Mutational analysis of a nanobody designed against a transposase helix-turn-helix protein

The target was a putative transposase helix-turn-helix domain-containing protein from Cyanophyceae; the sequence used may represent a single domain. The site was a mostly helical surface bearing aromatic, aliphatic and polar side chains. The binder was a 126-residue nanobody (VHH).

Target sequence: MAKHAGYARFVFNWGLHLWRSAYEEGLKPNINSIKKVFTHYVKPQYPWMSELSSKVYQYAFINLGDAFKRFFKGISSYPII

Starting nanobody: QVQLVESGGGLVQAGDSLRLSCAASGRTVSIYAVAWFRQAPGKEREFVAAILGDGDFTYYADSVRGRFTISKDNAKNTVNLRMNSLKSEDTAIYYCAAYDILRRPYGRRPEEYDYWGQGTQVTVSS

Structure prediction before any mutation:
Amino acid sequence: MAKHAGYARFVFNWGLHLWRSAYEEGLKPNINSIKKVFTHYVKPQYPWMSELSSKVYQYAFINLGDAFKRFFKGISSYPII
Amino acid sequence: QVQLVESGGGLVQAGDSLRLSCAASGRTVSIYAVAWFRQAPGKEREFVAAILGDGDFTYYADSVRGRFTISKDNAKNTVNLRMNSLKSEDTAIYYCAAYDILRRPYGRRPEEYDYWGQGTQVTVSS
Repeated sequence: MAKHAGYARFVFNWGLHLWRSAYEEGLKPNINSIKKVFTHYVKPQYPWMSELSSKVYQYAFINLGDAFKRFFKGISSYPII
Repeated sequence: QVQLVESGGGLVQAGDSLRLSCAASGRTVSIYAVAWFRQAPGKEREFVAAILGDGDFTYYADSVRGRFTISKDNAKNTVNLRMNSLKSEDTAIYYCAAYDILRRPYGRRPEEYDYWGQGTQVTVSS
């Protein structure tokens, strides 16, 4: 329970920070590109992540994507932790 | 252990183009972040450009935006910096740097980079 919540929060925050840096740079970040970087470069560096359900990080990226959609529609401010 | 080797520096005239390459070796795992920094005489190293992952994310200092392009050739395991419309103020030693640590997804400060090349001199005459 606590490991899954901590993992989800870590993934969400990591994805948010990458998205912010890209958006401020003038890029058009999309959630699939951010998730690809995570799964190819970040996840392999931490073996404990492979012991947790893949649904945990996938839901974190779904939630992040939904937050981006609300932001671009003008419904809410920048996603926050 | 990662070794970085820059190439492609030289003497060019203002308005010319030049292409730098950074070759990485000594590791079988892809490096997460690669950046170019430069240092002119009497100045601190300054950020030039960075590329993350397979090239989906590229970042530039304001002084080079629109003139320089960073790219990655995964087949050759090299990172390239194409420098167009060169100016005399671009004269510097250019360093390739890399890291694979997850402190943050992207960094512009030299202290955030673990591996450094020897540098390659770029001199732009007017």

Residues are numbered sequentially along each chain, without an antibody numbering scheme. The site included the target's helical stretches from F10 to E25 and from S33 to Q45, together with the loop residue Y46. No experiment underlies these structures or binding outcomes; all are predictions. Each variant was made from, and compared with, the best design at that point, termed the parent. All mutations were in the binder.

(1) F57D/Y106I was predicted to render the binder far less potent at binding the target than the parent. In the parent, F57 of CDR2 lay against target L18, A22, S33, I34 and V37, and Y106 of CDR3 against target S21. The variant could not be placed reliably on the target. A carboxylate would suit the largely nonpolar patch around F57 poorly, although the two mutations were not separated.

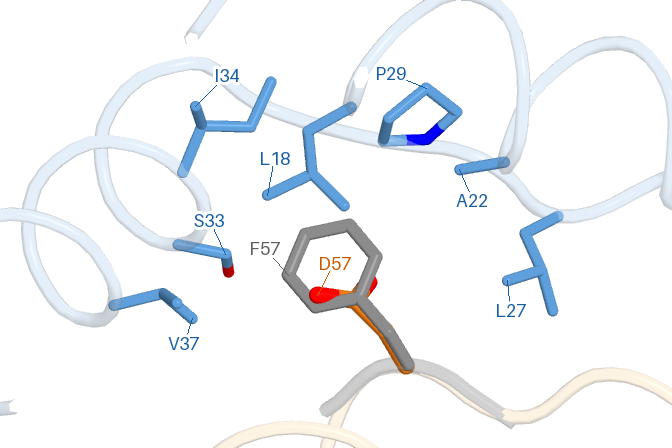
F57D, with the variant laid onto the parent's pose near target L18, A22, I34 and V37; in the close-ups, the old side chain is gray, the new one orange and target residues blue. Here and below, any dashes link polar atoms that lie close in one sampled model; the text counts only contacts that most of the models share.

(2) All told, the P105W variant was predicted to bind more weakly. P105 of CDR3 had nestled against target W14, H17 and L18, whereas tryptophan gave no dependable binding arrangement. Proline is compact and restricts the backbone, so the indole may have been too large, or the loop may have lost a useful bend.

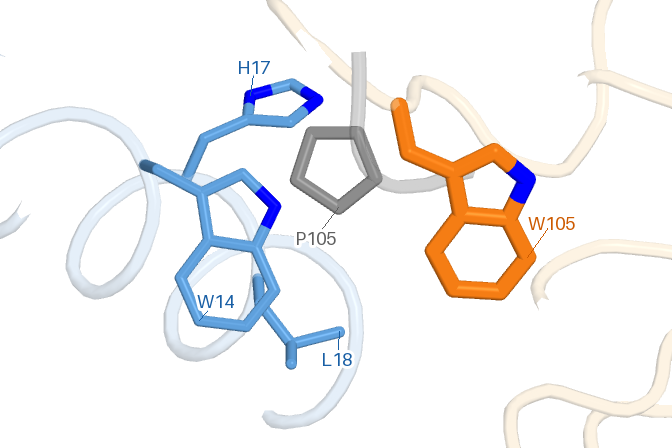
P105W with target W14, H17 and L18.

(3) The call for L102V was that predicted binding went up. L102 of CDR3 had contacted target F10 and Y46; valine kept Y46 and exchanged F10 for V42. Elsewhere, binder I31 and L52 gained contacts with target Q45 and L18, respectively, while binder Y32 left target V37 and Y41. The shorter, still hydrophobic side chain may have let the binder settle differently against the helices. This variant became the parent.

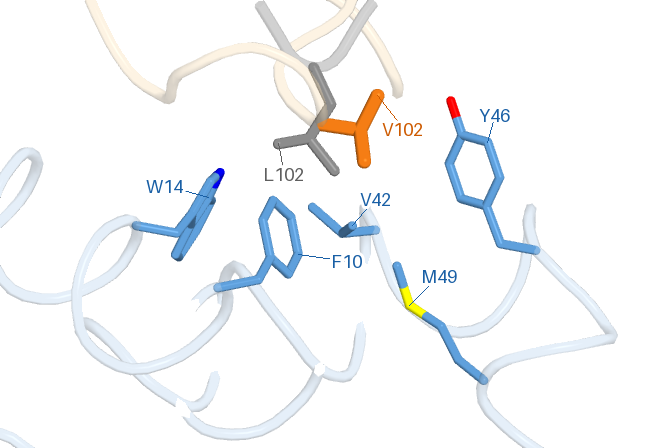
L102V with target F10, V42 and Y46.

(4) After R27K, the binder was expected to bind about as before. R27 of CDR1 had formed a hydrogen bond with target Q45, while lysine, though also positive, made no persistent contact. That bond therefore appeared to contribute little, and the parent was retained.

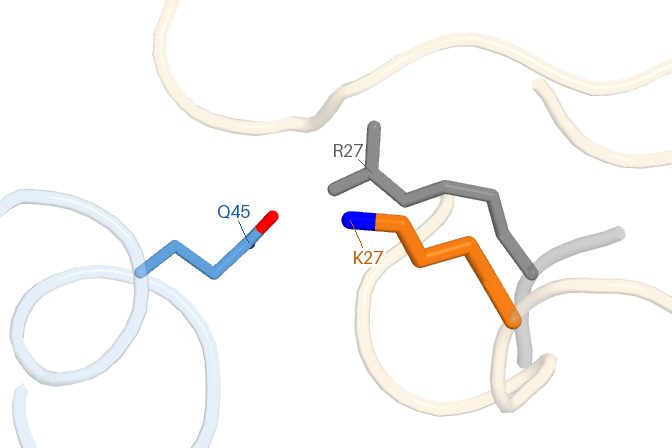
R27K with target Q45.

(5) F57M probably left the binder holding the target far less tightly, according to the prediction. The phenyl ring had covered target L18, A22, S33, I34 and V37, and methionine yielded no trustworthy pose. Because methionine is also nonpolar, hydrophobicity alone seemed insufficient here. Consistent with variant 1, the patch appeared to favor a broad, rigid ring.

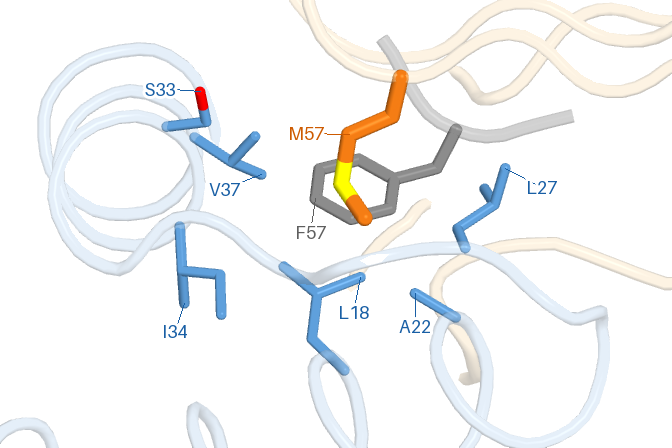
F57M with target L18, A22, S33, I34 and V37.

(6) For R104I, the predicted outcome was, in a word, better. Both arginine and isoleucine at this CDR3 position only grazed target W14 and H17, and binder L52 lost its contact with target L18, so the contacts did not explain the gain. An uncharged aliphatic side chain may simply have been easier to accommodate beside these rings. The new parent carried L102V/R104I.

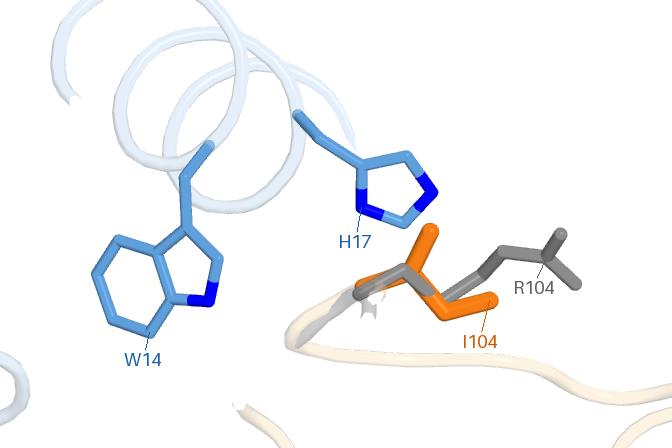
R104I with target W14 and H17.

(7) G53Y was predicted to make the binder much less potent than the parent. G53 of CDR2 had made only marginal contact with target Y41, and the tyrosine variant found no convincing pose. Glycine may have been needed because there was little room for a side chain, or because the loop required its backbone freedom.

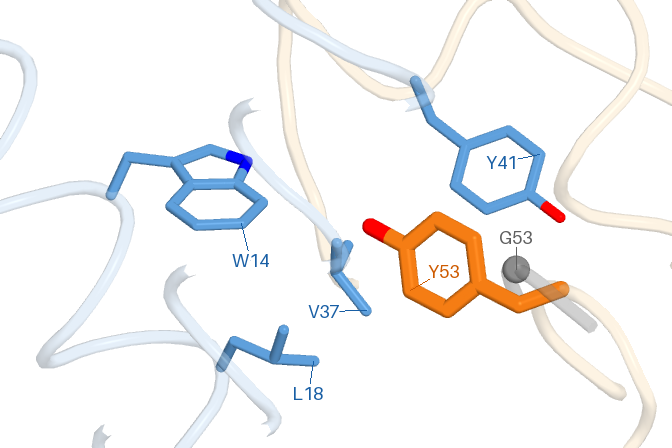
G53Y with target W14, L18, V37 and Y41.

(8) Overall, the D54R variant bound far more weakly in the prediction. D54 of CDR2 had rested against target Y41 and formed a hydrogen bond with it; with arginine, no reliable complex was obtained. A short hydrogen-bond acceptor had been replaced by a long cationic donor, which might also have been repelled by the nearby target K36.

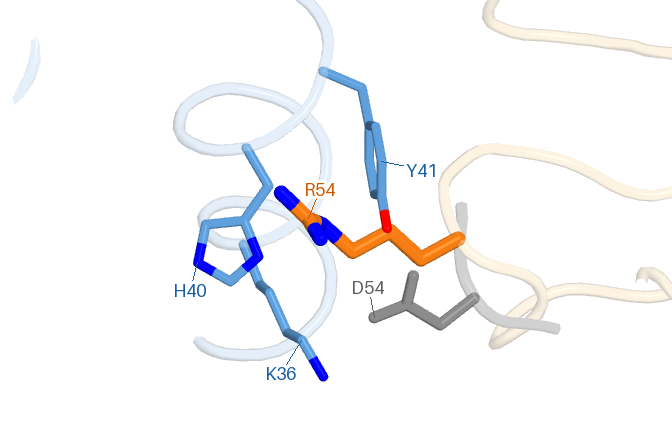
D54R, with the variant laid onto the parent's pose, beside target K36, H40 and Y41.

(9) For I31R, the computed call was that binding went down. At this CDR1 position, arginine lay against target Q45 as isoleucine had, but the hydrogen bond from binder R27 to Q45 disappeared. Losing that bond had cost little in variant 4, so the contacts did not fully account for the decline.

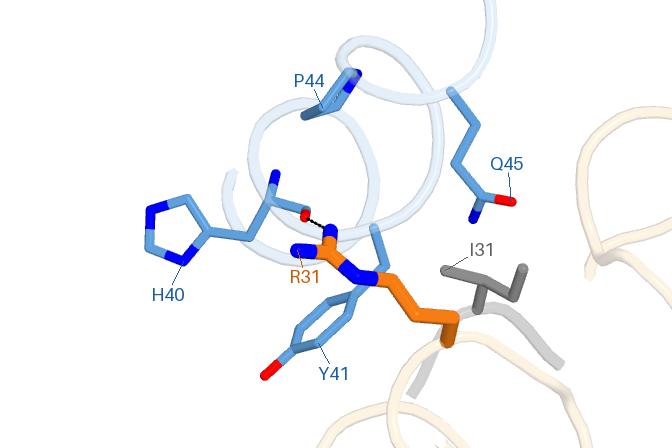
I31R with target H40, Y41, P44 and Q45.

(10) After Y59E, the binder was expected to bind far more loosely. Y59 of CDR2 had formed a hydrogen bond with target S21 while lying across S21, A22 and E25. The glutamate variant had no well-defined pose. Removal of the ring and introduction of a negative charge beside target E25 could both have contributed.

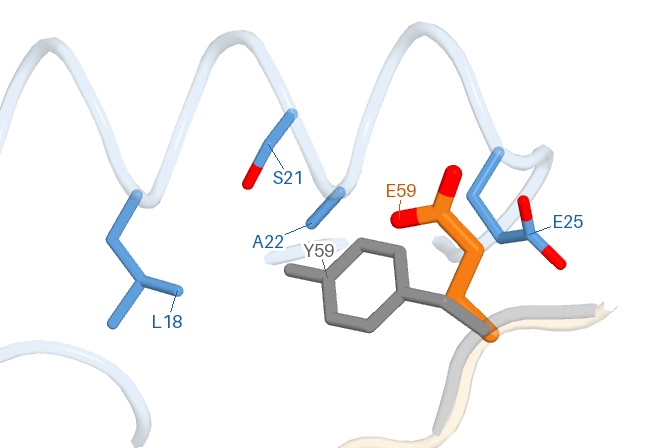
Y59E, with the variant laid onto the parent's pose, beside target L18, S21, A22 and E25.

(11) As modelled, S30P/Y106K probably left binding much less tight. Proline preserved the contact of CDR1 position 30 with target Y41. Y106 had lain against target S21 and made a backbone hydrogen bond to H17, whereas lysine only brushed S21, E24 and E25. Binder Y59 lost its hydrogen bond and packing with S21, and framework residue Y60 lost its backbone hydrogen bond to E25. New contacts of binder Y59 with target L27 and binder V102 with target F10 evidently did not compensate. The disruption centered on the surroundings of Y106, although neither mutation was tested alone.

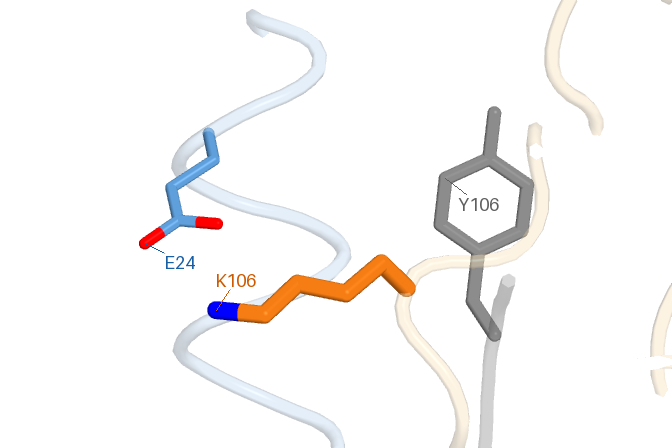
Y106K, with the parent laid onto the new pose, near target E24.

(12) Put in a word, the predicted effect of I104L was neutral. Isoleucine had only skimmed target W14 and H17, and leucine sat more closely against H17 without appreciable benefit. Together with variant 6, this suggested that either aliphatic residue suited the position better than arginine. The parent kept I104.

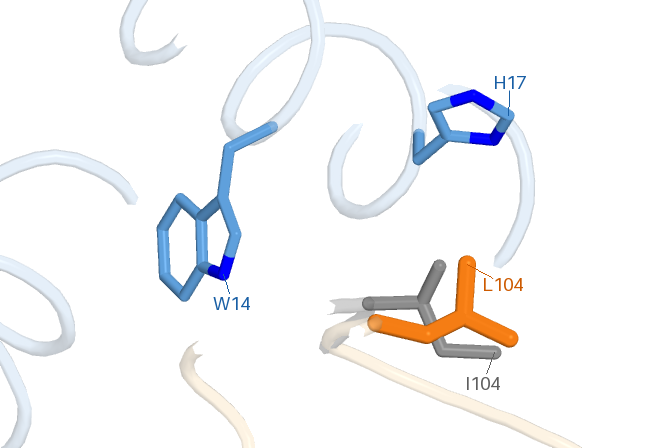
I104L with target W14 and H17.

(13) P105H was predicted to render the binder far less potent. Histidine maintained none of proline's contacts with target W14, H17 and L18. Hydrogen bonds were also lost from binder R27, Y60 and D100 to target Q45, E25 and Y46, respectively. Binder Y59, I101 and V102 gained contacts with target L27, Y41 and F10, respectively, suggesting a shifted pose. As with tryptophan, an aromatic ring apparently could not reproduce the fit or backbone constraint of proline.

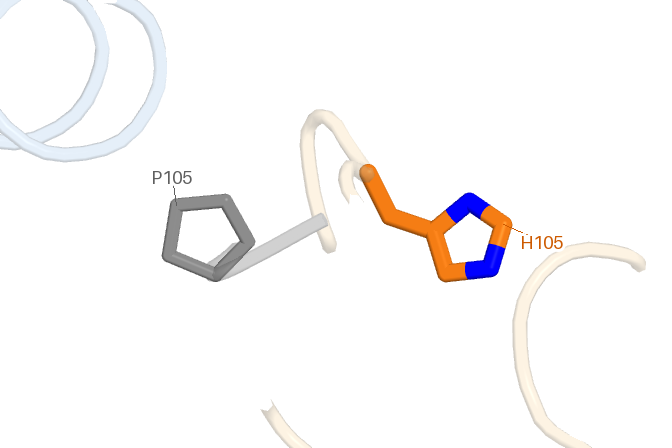
P105H, with the parent laid onto the new pose and no target residue close enough to be drawn.

(14) On the whole, the I31E/R103G variant was computed to bind far more weakly. I31 had contacted target Q45, and R103 of CDR3 had only just reached target W14; the variant could not be positioned with confidence. A charge at position 31 may have been unfavorable, as in variant 9, or glycine may have loosened CDR3. Their effects could not be distinguished.

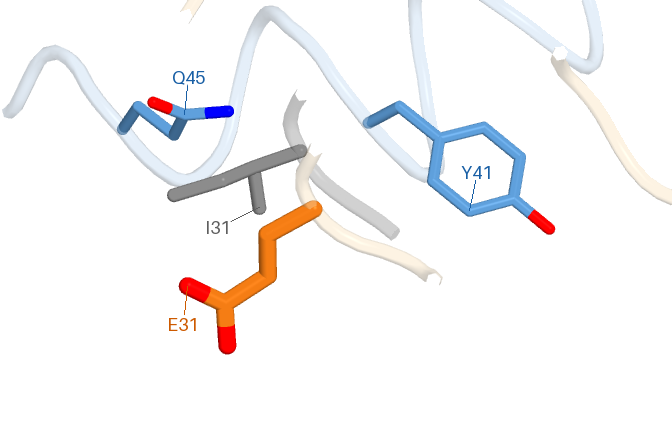
I31E with target Y41 and Q45.

(15) The call for D100P/G107S, both in CDR3, was that predicted binding rose. D100 had formed a hydrogen bond with target Y46, which proline only lightly touched. Neither glycine nor serine at position 107 made a lasting target contact. The contacts thus offered no explanation, although both mutations could have stiffened the loop, and neither could be credited individually. Both were carried into the new parent.

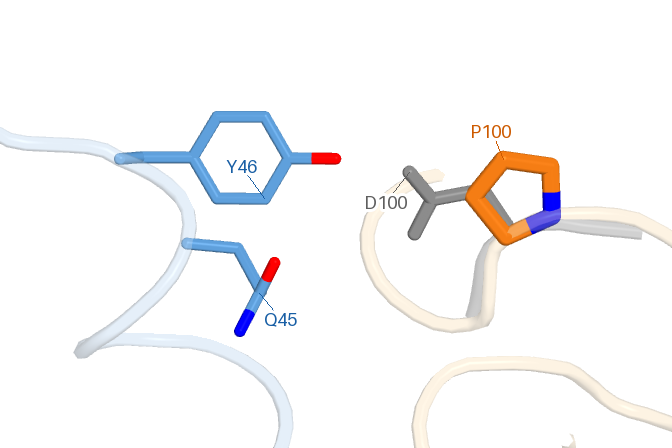
D100P with target Q45 and Y46.

(16) After I31L/Y59K, the binder was expected to bind much more loosely. Leucine preserved the contact of position 31 with target Q45. K59 kept a hydrogen bond to target S21 and contact with E25, but lacked the tyrosine's packing against S21 and A22. Binder L52 and I101 gained contacts with target V37 and Y41, respectively. Taken with Y59E, the result suggested that the ring mattered more than charge, although a contribution from I31L could not be excluded.

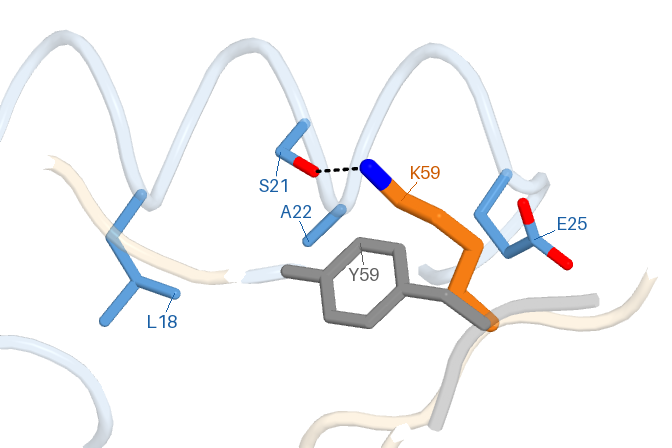
Y59K with target L18, S21, A22 and E25.

The best design overall was variant 15, carrying D100P/L102V/R104I/G107S, all in CDR3. It was predicted to bind far better than the starting nanobody, with moderate confidence in the modelled interface.

Final nanobody: QVQLVESGGGLVQAGDSLRLSCAASGRTVSIYAVAWFRQAPGKEREFVAAILGDGDFTYYADSVRGRFTISKDNAKNTVNLRMNSLKSEDTAIYYCAAYPIVRIPYSRRPEEYDYWGQGTQVTVSS

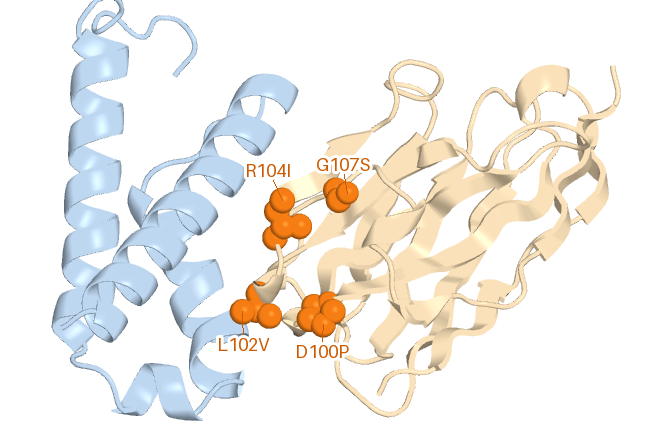
The final complex, with the target pale blue, the binder pale orange and side chains differing from the start as orange spheres.

For this target, the predictions favored a binder with aromatic CDR2 anchors: F57 over target L18, A22, S33 and V37, and Y59 along target S21, A22 and E25. They also favored glycine at binder position 53 and a short acid at 54, which in the final model paired with target K36 and hydrogen-bonded to Y41. In CDR3, the preferred side chains were compact and nonpolar: P105 against target W14, H17 and L18, V102 against target V42 and Y46, and isoleucine or leucine at 104 beside target H17. Retention of Y106 and inclusion of P100/S107 were supported only by double mutants. Binder R65 and R108 formed salt bridges with target E25, but were never varied.

The predictions argued against bulky rings at binder positions 53 and 105, replacement of the rings at 57 and 59, charge reversal at 54 and charged residues at 31. Individual hydrogen bonds were a poor guide, since those from binder R27 and D100 were lost without a net predicted penalty.